Client: A proline on one of the target's helices lies against the fourth helix of my 91-residue minibinder. The target is a FixJ family two-component response regulator from Gammaproteobacteria.

Target sequence: MNPILIVDDDADFRESLSWLLESAGYDSRGFDSAEAFLREYQGEPACLLLDVRMTGMSGLELQRQLLDKAYQIPVILITGHGDVPMAVAAMKNQAFDFISKPFDDESLLTIIAKAVADIPRRFELQEQLSEARSYWQELSRREQEVAHLVAGGASNKGLAETLGISVKTVEIHRSRVMKKMQADNLAALIQKINLLG

Starting binder: PPLTLLEQFRRARKRIRALLRRIAAGEVKELGEVRRQAVELLRELAGEFPKFRPLIRKHRGMVKKAKTVVEIQLELYRLIFRMRKRVEAAQ

Computed backbone of the complex, before any changes:
Amino acid sequence: MNPILIVDDDADFRESLSWLLESAGYDSRGFDSAEAFLREYQGEPACLLLDVRMTGMSGLELQRQLLDKAYQIPVILITGHGDVPMAVAAMKNQAFDFISKPFDDESLLTIIAKAVADIPRRFELQEQLSEARSYWQELSRREQEVAHLVAGGASNKGLAETLGISVKTVEIHRSRVMKKMQADNLAALIQKINLLG
Amino acid sequence: PPLTLLEQFRRARKRIRALLRRIAAGEVKELGEVRRQAVELLRELAGEFPKFRPLIRKHRGMVKKAKTVVEIQLELYRLIFRMRKRVEAAQ
């Protein structure tokens, strides 16, 4: 059973969703606030049903914080108003989908099934990002500068000129960057740096 | 000297992700074969990495019960996640 996480400050609505999800064969876990969810969620594979309007932190602000933490959890936003600006904001924050209240059960379950099927792809990406960030933190500041310029296409001569160092020193830094980033070739290095943004 | 917790995690993760990549690429598609390869992989890892043996055995049991390829993929990612959390807690 794949866990469906529910963030909504309306206890009756959370309970009704839990029953719907159970009837469709999903496990679920509810949170009564965005803050409670953020305290407990640590990036595990799941799908998030997120109400937009809540006391305290809004669902859109929660979604933004998940993006800032680079979590890849698919987010389905639930809105009570069918608000076009809200739908636009959700899509800009890379929501998996949104659905307006009132909704029929079949429509929600169809969206959830698609989101669940996308979890493996999303969590592979999350693992790649976590790994690249871990390696990046092992680079010195100078090595990080070299890595950015290499990813941008700079030659060893161009790097030497830009950084004010010898070509031989550039080669040493470049070799250390490749090793620390666990990159077997330039293309692999570029891919990892592009993940970091 | 025996492998540290971090070294066992990194080696186990690499092996698990190799299978996950093959599944994602469509090189292993049929549920019975995906289950067979995942169970065998986890059996090998439980033998090789004693610091994670109980956790690996738990997820192997869940893989045996899985009814879809997606469920198997999720159990493998959950195993990686839980191993990482254990490494972090040991810092």
């Amino acid at each position: 059973m794949n866990p469906i996480l529910i963030v909504d400050d309306d206890a009756d609505f959370r309970e009704s969703l839990s029953w719907l999800l159970e009837s469709a064969g999903y496990d679920s876990r509810g949170f009564d606030s965005a803050e409670a969810f953020l305290r407990e969620y640590q990036g595990e594979p799941a799908c998030l049903l997120l109400d937009v309007r809540m006391t305290g932190m809004s669902g859109l602000e929660l979604q933004r914080q998940l993006l800032d933490k680079a979590y890849q959890i698919p987010v389905i936003l639930i809105t009570g108003h069918g608000d076009v600006p809200m739908a636009v904001a959700a899509m800009k924050n890379q929501a998996f989908d949104f659905i307006s209240k009132p909704f029929d059960d079949e429509s929600l379950l169809t969206i959830i099934a698609k989101a669940v099927a996308d979890i493996p792809r999303r969590f592979e990406l999350q693992e790649q990002l976590s790994e690249a960030r871990s390696y990046w933190q092992e680079l010195s500041r100078r090595e990080q500068e070299v890595a950015h310029l290499v990813a941008g296409g700079a030659s060893n001569k161009g790097l030497a000129e830009t950084l004010g160092i010898s070509v031989k020193t550039v080669e040493i830094h470049r070799s250390r960057v490749m090793k620390k980033m666990q990159a077997d070739n330039l293309a692999a290095l570029i891919q990892k740096i592009n993940l970091l943004g | 000297p025996p492998l540290t917790l971090l070294e066992q995690f990194r080696r186990a993760r690499k092996r698990i992700r190799a299978l996950l990549r093959r599944i994602a690429a469509g090189e292993v598609k049929e549920l019975g074969e995906v289950r067979r390869q995942a169970v065998e992989l986890l059996r090998e890892l439980a033998g090789e990495f004693p610091k994670f043996r109980p956790l690996i055995r738990k997820h192997r049991g869940m893989v045996k019960k899985a009814k879809t390829v997606v469920e198997i993929q999720l159990e493998l990612y959950r195993l990686i996640f839980r191993m990482r959390k254990r490494v972090e807690a040991a810092q």

Consultant: That proline is target P120, which meets binder Q73, L74 and Y77. Further along helix 4, binder R78 and F81 rest on the target's Q42–P45 loop, while binder R13, R17 and R84 form salt bridges with target glutamates. All structures and binding effects here are computed predictions, with no experimental measurements behind them.

Client: The first step is Q73F/F81Y. Binder Q73 touches target P120, and F81 covers target Q42, G43 and E44. Does the pair strengthen or weaken the complex?

Consultant: It is predicted to weaken it greatly, so the start remains the working design. No reliable bound arrangement emerges. A bulky ring beside the proline or an added hydroxyl against the loop might fit poorly, but the effects cannot be separated.

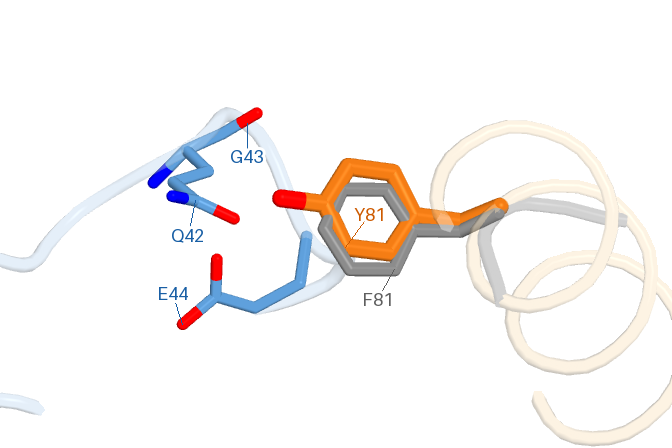
F81Y is overlaid on the earlier pose near target Q42, G43 and E44, with the old side chain gray, the new one orange and target residues blue. In every panel, a dashed line is a polar contact in that particular model; the text follows the consensus of the predictions, so the two can differ.

Client: In L74I/R86T, binder L74 lies against target I119 and P120, while R86 has no lasting contact. Is affinity likely to rise or fall?

Consultant: It is predicted to rise, and this becomes the working design. I74 keeps both partners and adds target N2, while binder V70 settles against target V116 and A117. Isoleucine's branching may seat the helix better, though neither substitution can take sole credit.

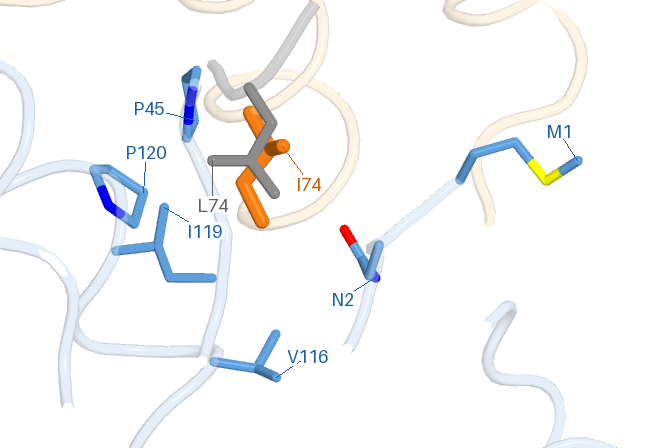
L74I is shown with target M1, N2, P45, V116, I119 and P120.

Client: Binder E75, on helix 4, hydrogen-bonds to the backbone of target M1. Does E75I reduce the binder's hold?

Consultant: No, the predicted hold becomes firmer, and E75I is carried forward. Both I75 and binder I74 now nestle against M1. Nonpolar contact with that methionine seems worth more than a hydrogen bond that water could also supply.

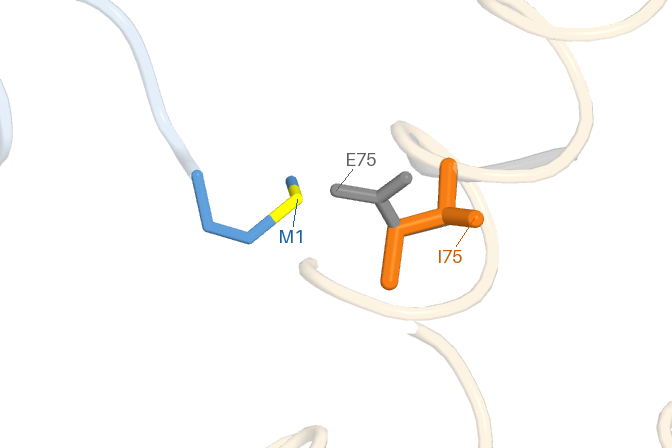
E75I is shown beside target M1.

Client: Binder F81 now spans target Q42 through P45 and F123, and K85, a turn along, touches Q42. What does F81Y/K85H do to the complex?

Consultant: It weakens the modelled complex severely and is dropped. The binder has no dependable placement. Both variants containing F81Y fare badly, suggesting that this spot dislikes a hydroxyl, although each carries a second substitution.

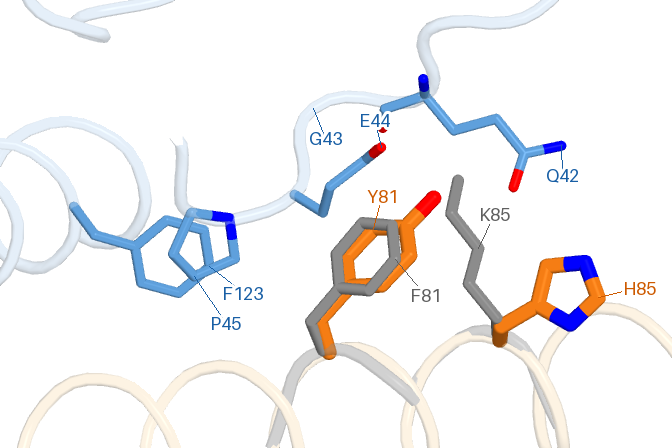
F81Y/K85H is overlaid on the earlier pose with target Q42, G43, E44, P45 and F123.

Client: Binder R78 leans on target E44 and P45 and hydrogen-bonds to the P45 backbone. Is R78M likely to gain or lose affinity?

Consultant: A gain is predicted, and R78M joins the working design. M78 gives up the hydrogen bond, keeps both neighbours and reaches target M1. Binder M62 and E71 also engage M1, while I74 trades it for target P3. An uncharged chain probably suits this increasingly nonpolar cluster better than arginine.

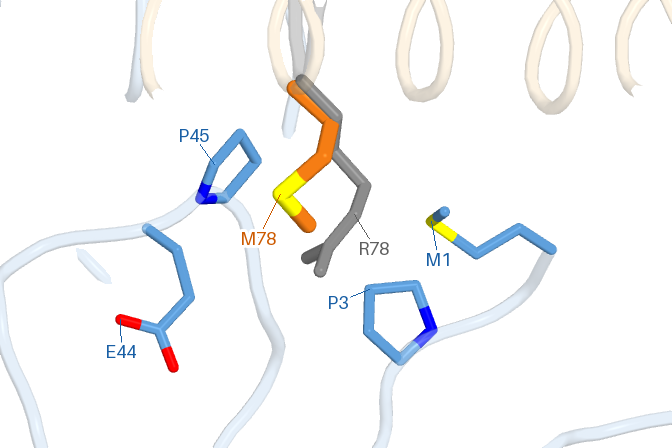
R78M is shown with target M1, P3, E44 and P45.

Client: Binder R82, on helix 4, only grazes target M1. Does R82P loosen the hold?

Consultant: Yes, the predicted hold is much reduced, so R82 stays. P82 makes no stable contact. Binder E71, I74 and F81 lose target M1, P3 and F123 respectively, although R10 gains target E138 and Y77 gains E127. Proline lacks the backbone hydrogen a helix needs, so it probably distorts the main binding helix.

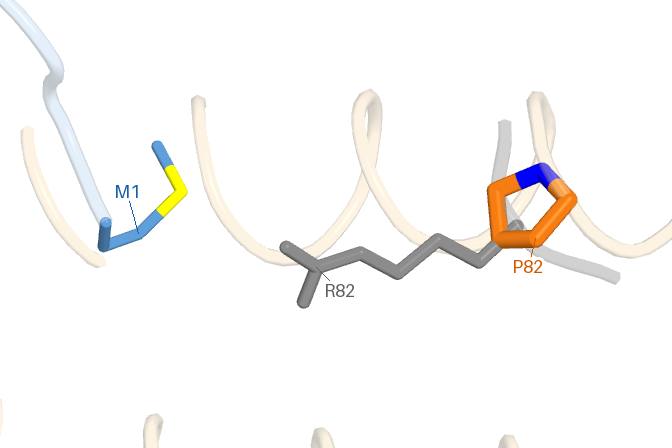
R82P is shown near target M1.

Client: On the same helix, I80 just brushes target E127. Does I80N strengthen or weaken the complex?

Consultant: Neither, by prediction, and the working design keeps I80. N80 has no persistent target contact, so this position seems to contribute little to the interface.

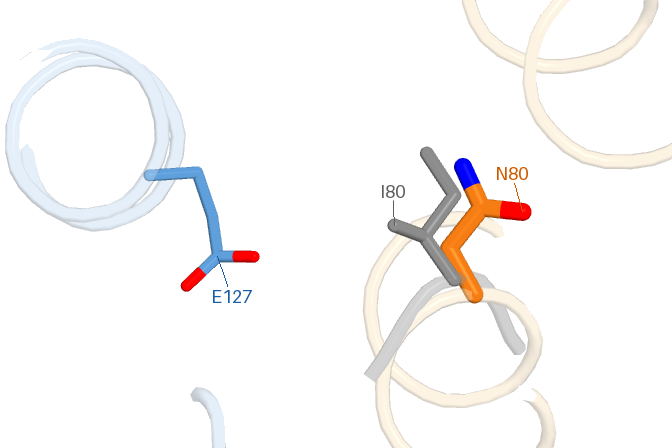
I80N is shown near target E127.

Client: Binder E71, early in helix 4, hydrogen-bonds to the target's M1 backbone and touches N2. Would E71R gain or lose affinity?

Consultant: Likely neither; predicted affinity holds, and E71 stays. R71 only skims target M1, P3 and D27, while binder M62 loses M1 and I74 loses P3. Those contacts and the hydrogen bond appear dispensable.

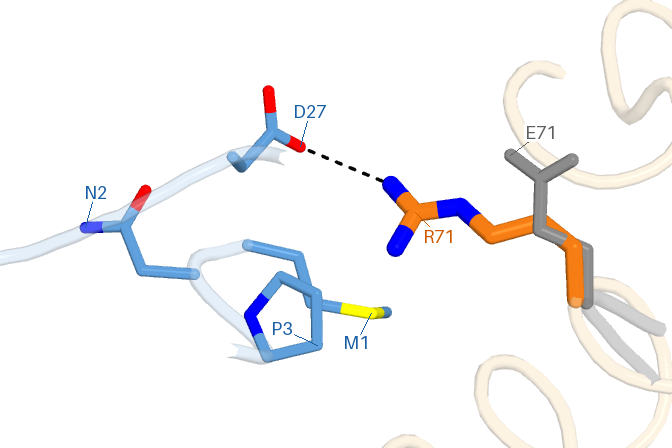
E71R is shown with target M1, N2, P3 and D27.

Client: Binder M78 sits against target M1, E44 and P45. Does M78L reduce the hold?

Consultant: No, the computed hold is about the same, and M78 is retained. L78 touches only P45, while binder F81 loses P45 and K85 loses target Q42. Nonpolar character may matter more here than methionine's reach.

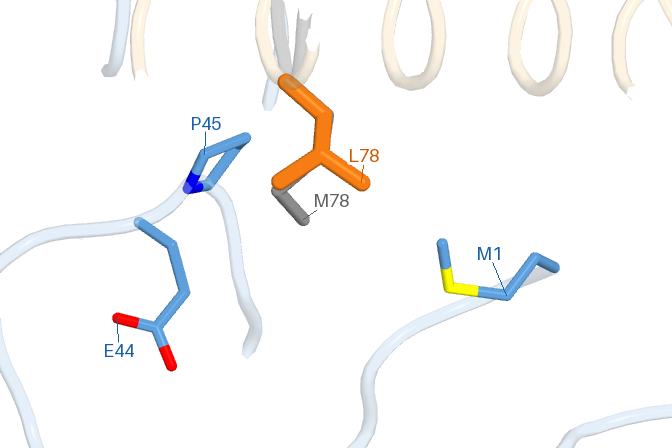
M78L is shown with target M1, E44 and P45.

Client: Binder R13, on helix 1, forms a salt bridge with target E131, as R84 on helix 4 does with E127. Is the complex stronger or weaker with R13A/R84E?

Consultant: Far weaker in the prediction, so both arginines stay. No convincing bound position remains. Alanine removes a positive charge and glutamate sets a negative one opposite an acidic helix. Either could account for the loss.

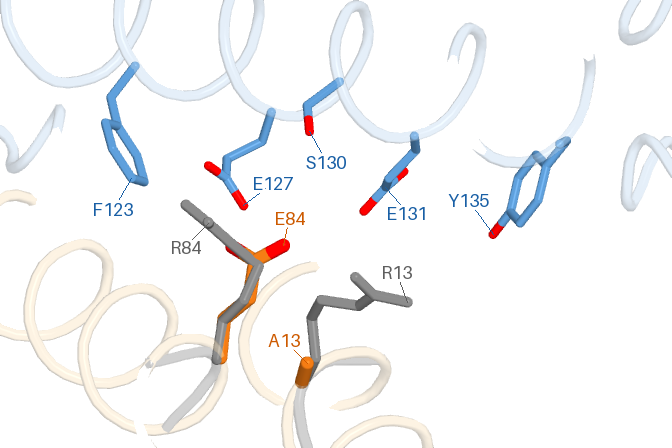
R13A/R84E is overlaid on the earlier pose with target F123, E127, S130, E131 and Y135.

Client: Binder M62 reaches target M1 from helix 3. Should M62I raise or lower affinity?

Consultant: Affinity is expected to hold, leaving the working design unchanged. I62 still meets M1, which apparently accepts either nonpolar shape.

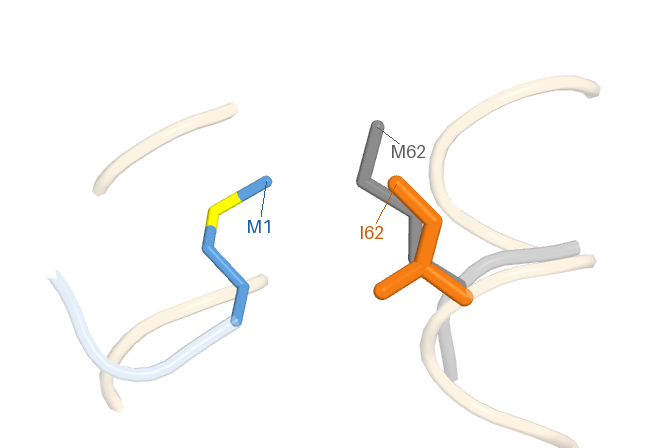
M62I is shown beside target M1.

Client: Back at binder E71, with its bond to the target's M1 backbone and its contact with N2, does E71D reduce the hold?

Consultant: No, the modelled hold is essentially unaffected, and E71 remains. The shorter D71 hydrogen-bonds to N2 instead, and binder I74 loses target P3. Again, the particular bond seems unimportant.

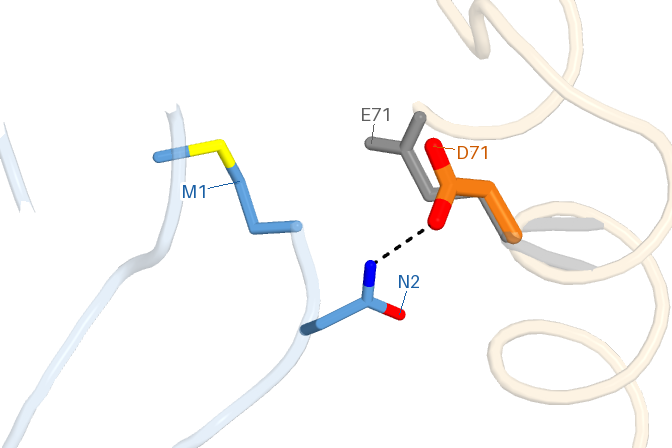
E71D is shown with target M1 and N2.

Client: E71M/I74L replaces that same glutamate along with binder I74, which contacts target P3, I119 and P120. Does it strengthen or weaken the complex?

Consultant: It is predicted to do neither and is not adopted. M71 scarcely reaches P3, while L74 keeps I119 and P120 and swaps P3 for target M1. Leucine seems adequate in this setting, which cautions against crediting isoleucine alone for the earlier L74I/R86T gain.

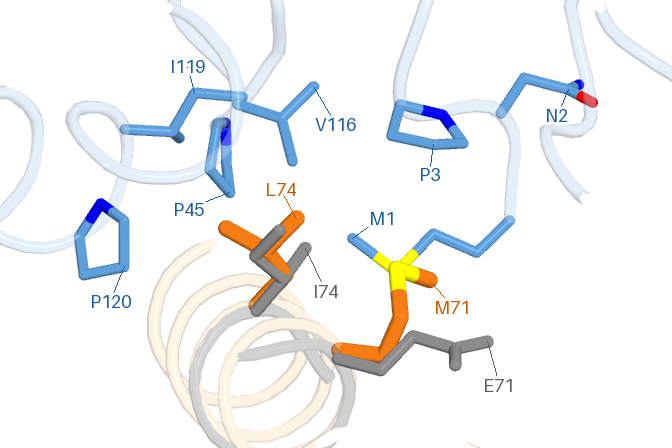
E71M/I74L is shown with target M1, N2, P3, P45, V116, I119 and P120.

Client: Binder R17, on helix 1, pairs with target E124 and E131, and I74 lies on P3, I119 and P120. Is R17Y/I74V likely to gain or lose affinity?

Consultant: A large loss is predicted, so the working design stands. Y17 merely brushes target E127, and binder K85 loses Q42, but V74 keeps isoleucine's partners. The missing salt bridges are the likelier cause, though the smaller valine may contribute.

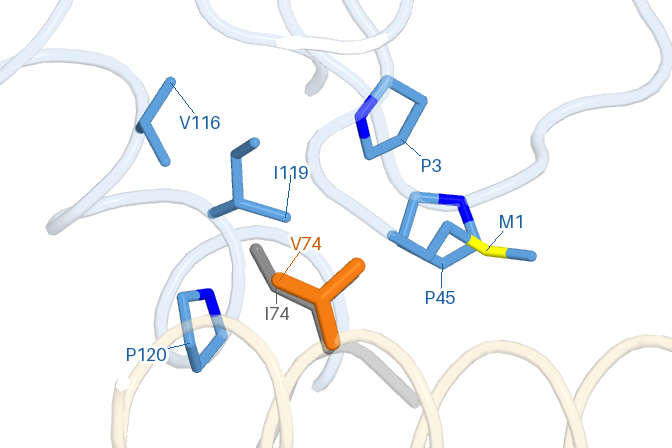
I74V is shown with target M1, P3, P45, V116, I119 and P120.

Client: Does M78W, where the binder's methionine meets target M1, E44 and P45, reduce the hold?

Consultant: No, the predicted hold is much the same, and M78 stays. W78 adds target P3 and a hydrogen bond to the P45 backbone, and binder R10 reaches target S134, Y135 and E138. However, binder I74 loses P3 and P120, and F81 loses F123. The large ring may win contacts at its neighbours' expense.

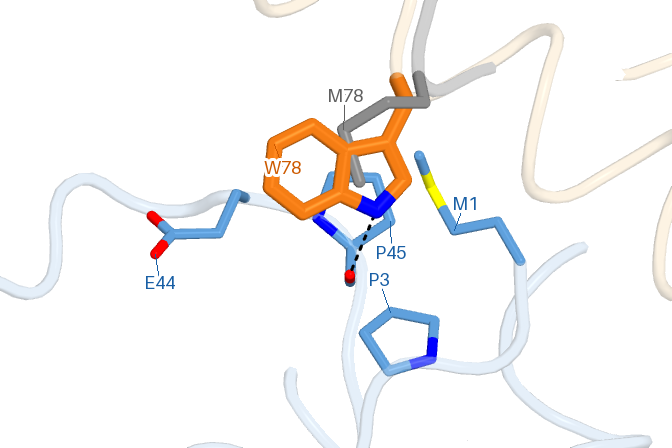
M78W is shown with target M1, P3, E44 and P45.

Client: Which design comes out best overall?

Consultant: The one carrying L74I/E75I/R78M/R86T. It is predicted to bind far better than the start, with a confidently modelled interface.

Its sequence: PPLTLLEQFRRARKRIRALLRRIAAGEVKELGEVRRQAVELLRELAGEFPKFRPLIRKHRGMVKKAKTVVEIQIILYMLIFRMRKTVEAAQ

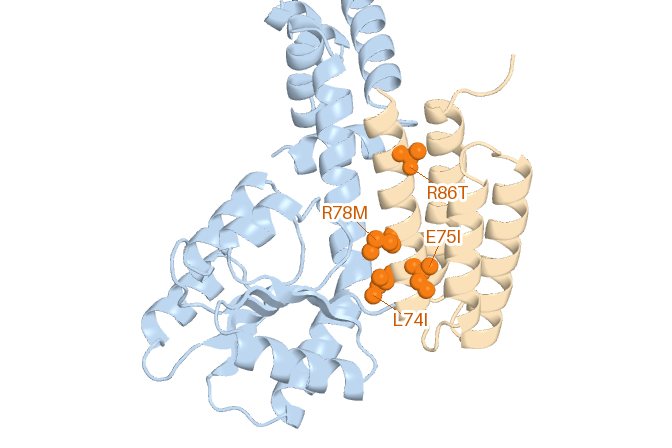
The whole final complex is shown with the target pale blue, the binder pale orange and side chains that differ from the start as orange spheres.

Client: What does this target want from a binder?

Consultant: The predictions favor an unbroken helix with a largely nonpolar face. Binder V70, Q73, I74 and Y77 surround target P120, with Y77 also touching F123 and hydrogen-bonding to E124, though V70 and Y77 are never varied. Position 74 accepts isoleucine or leucine. Near target M1 and P45, nonpolar residues are favored over the original charged ones: isoleucine at 75, and methionine, leucine or tungsten-free aromatic bulk in the form of tryptophan at 78. Phenylalanine is the supported choice at 81, against the target loop.

They also favor arginines at binder 13, 17 and 84, facing target E124, E127 and E131, while binder 62, 71 and 80 tolerate the substitutions tried. Avoid proline within helix 4. On the evidence of paired substitutions, also avoid tyrosine at 81, phenylalanine at 73, and removing or reversing the positive charges opposite the target's acidic helix.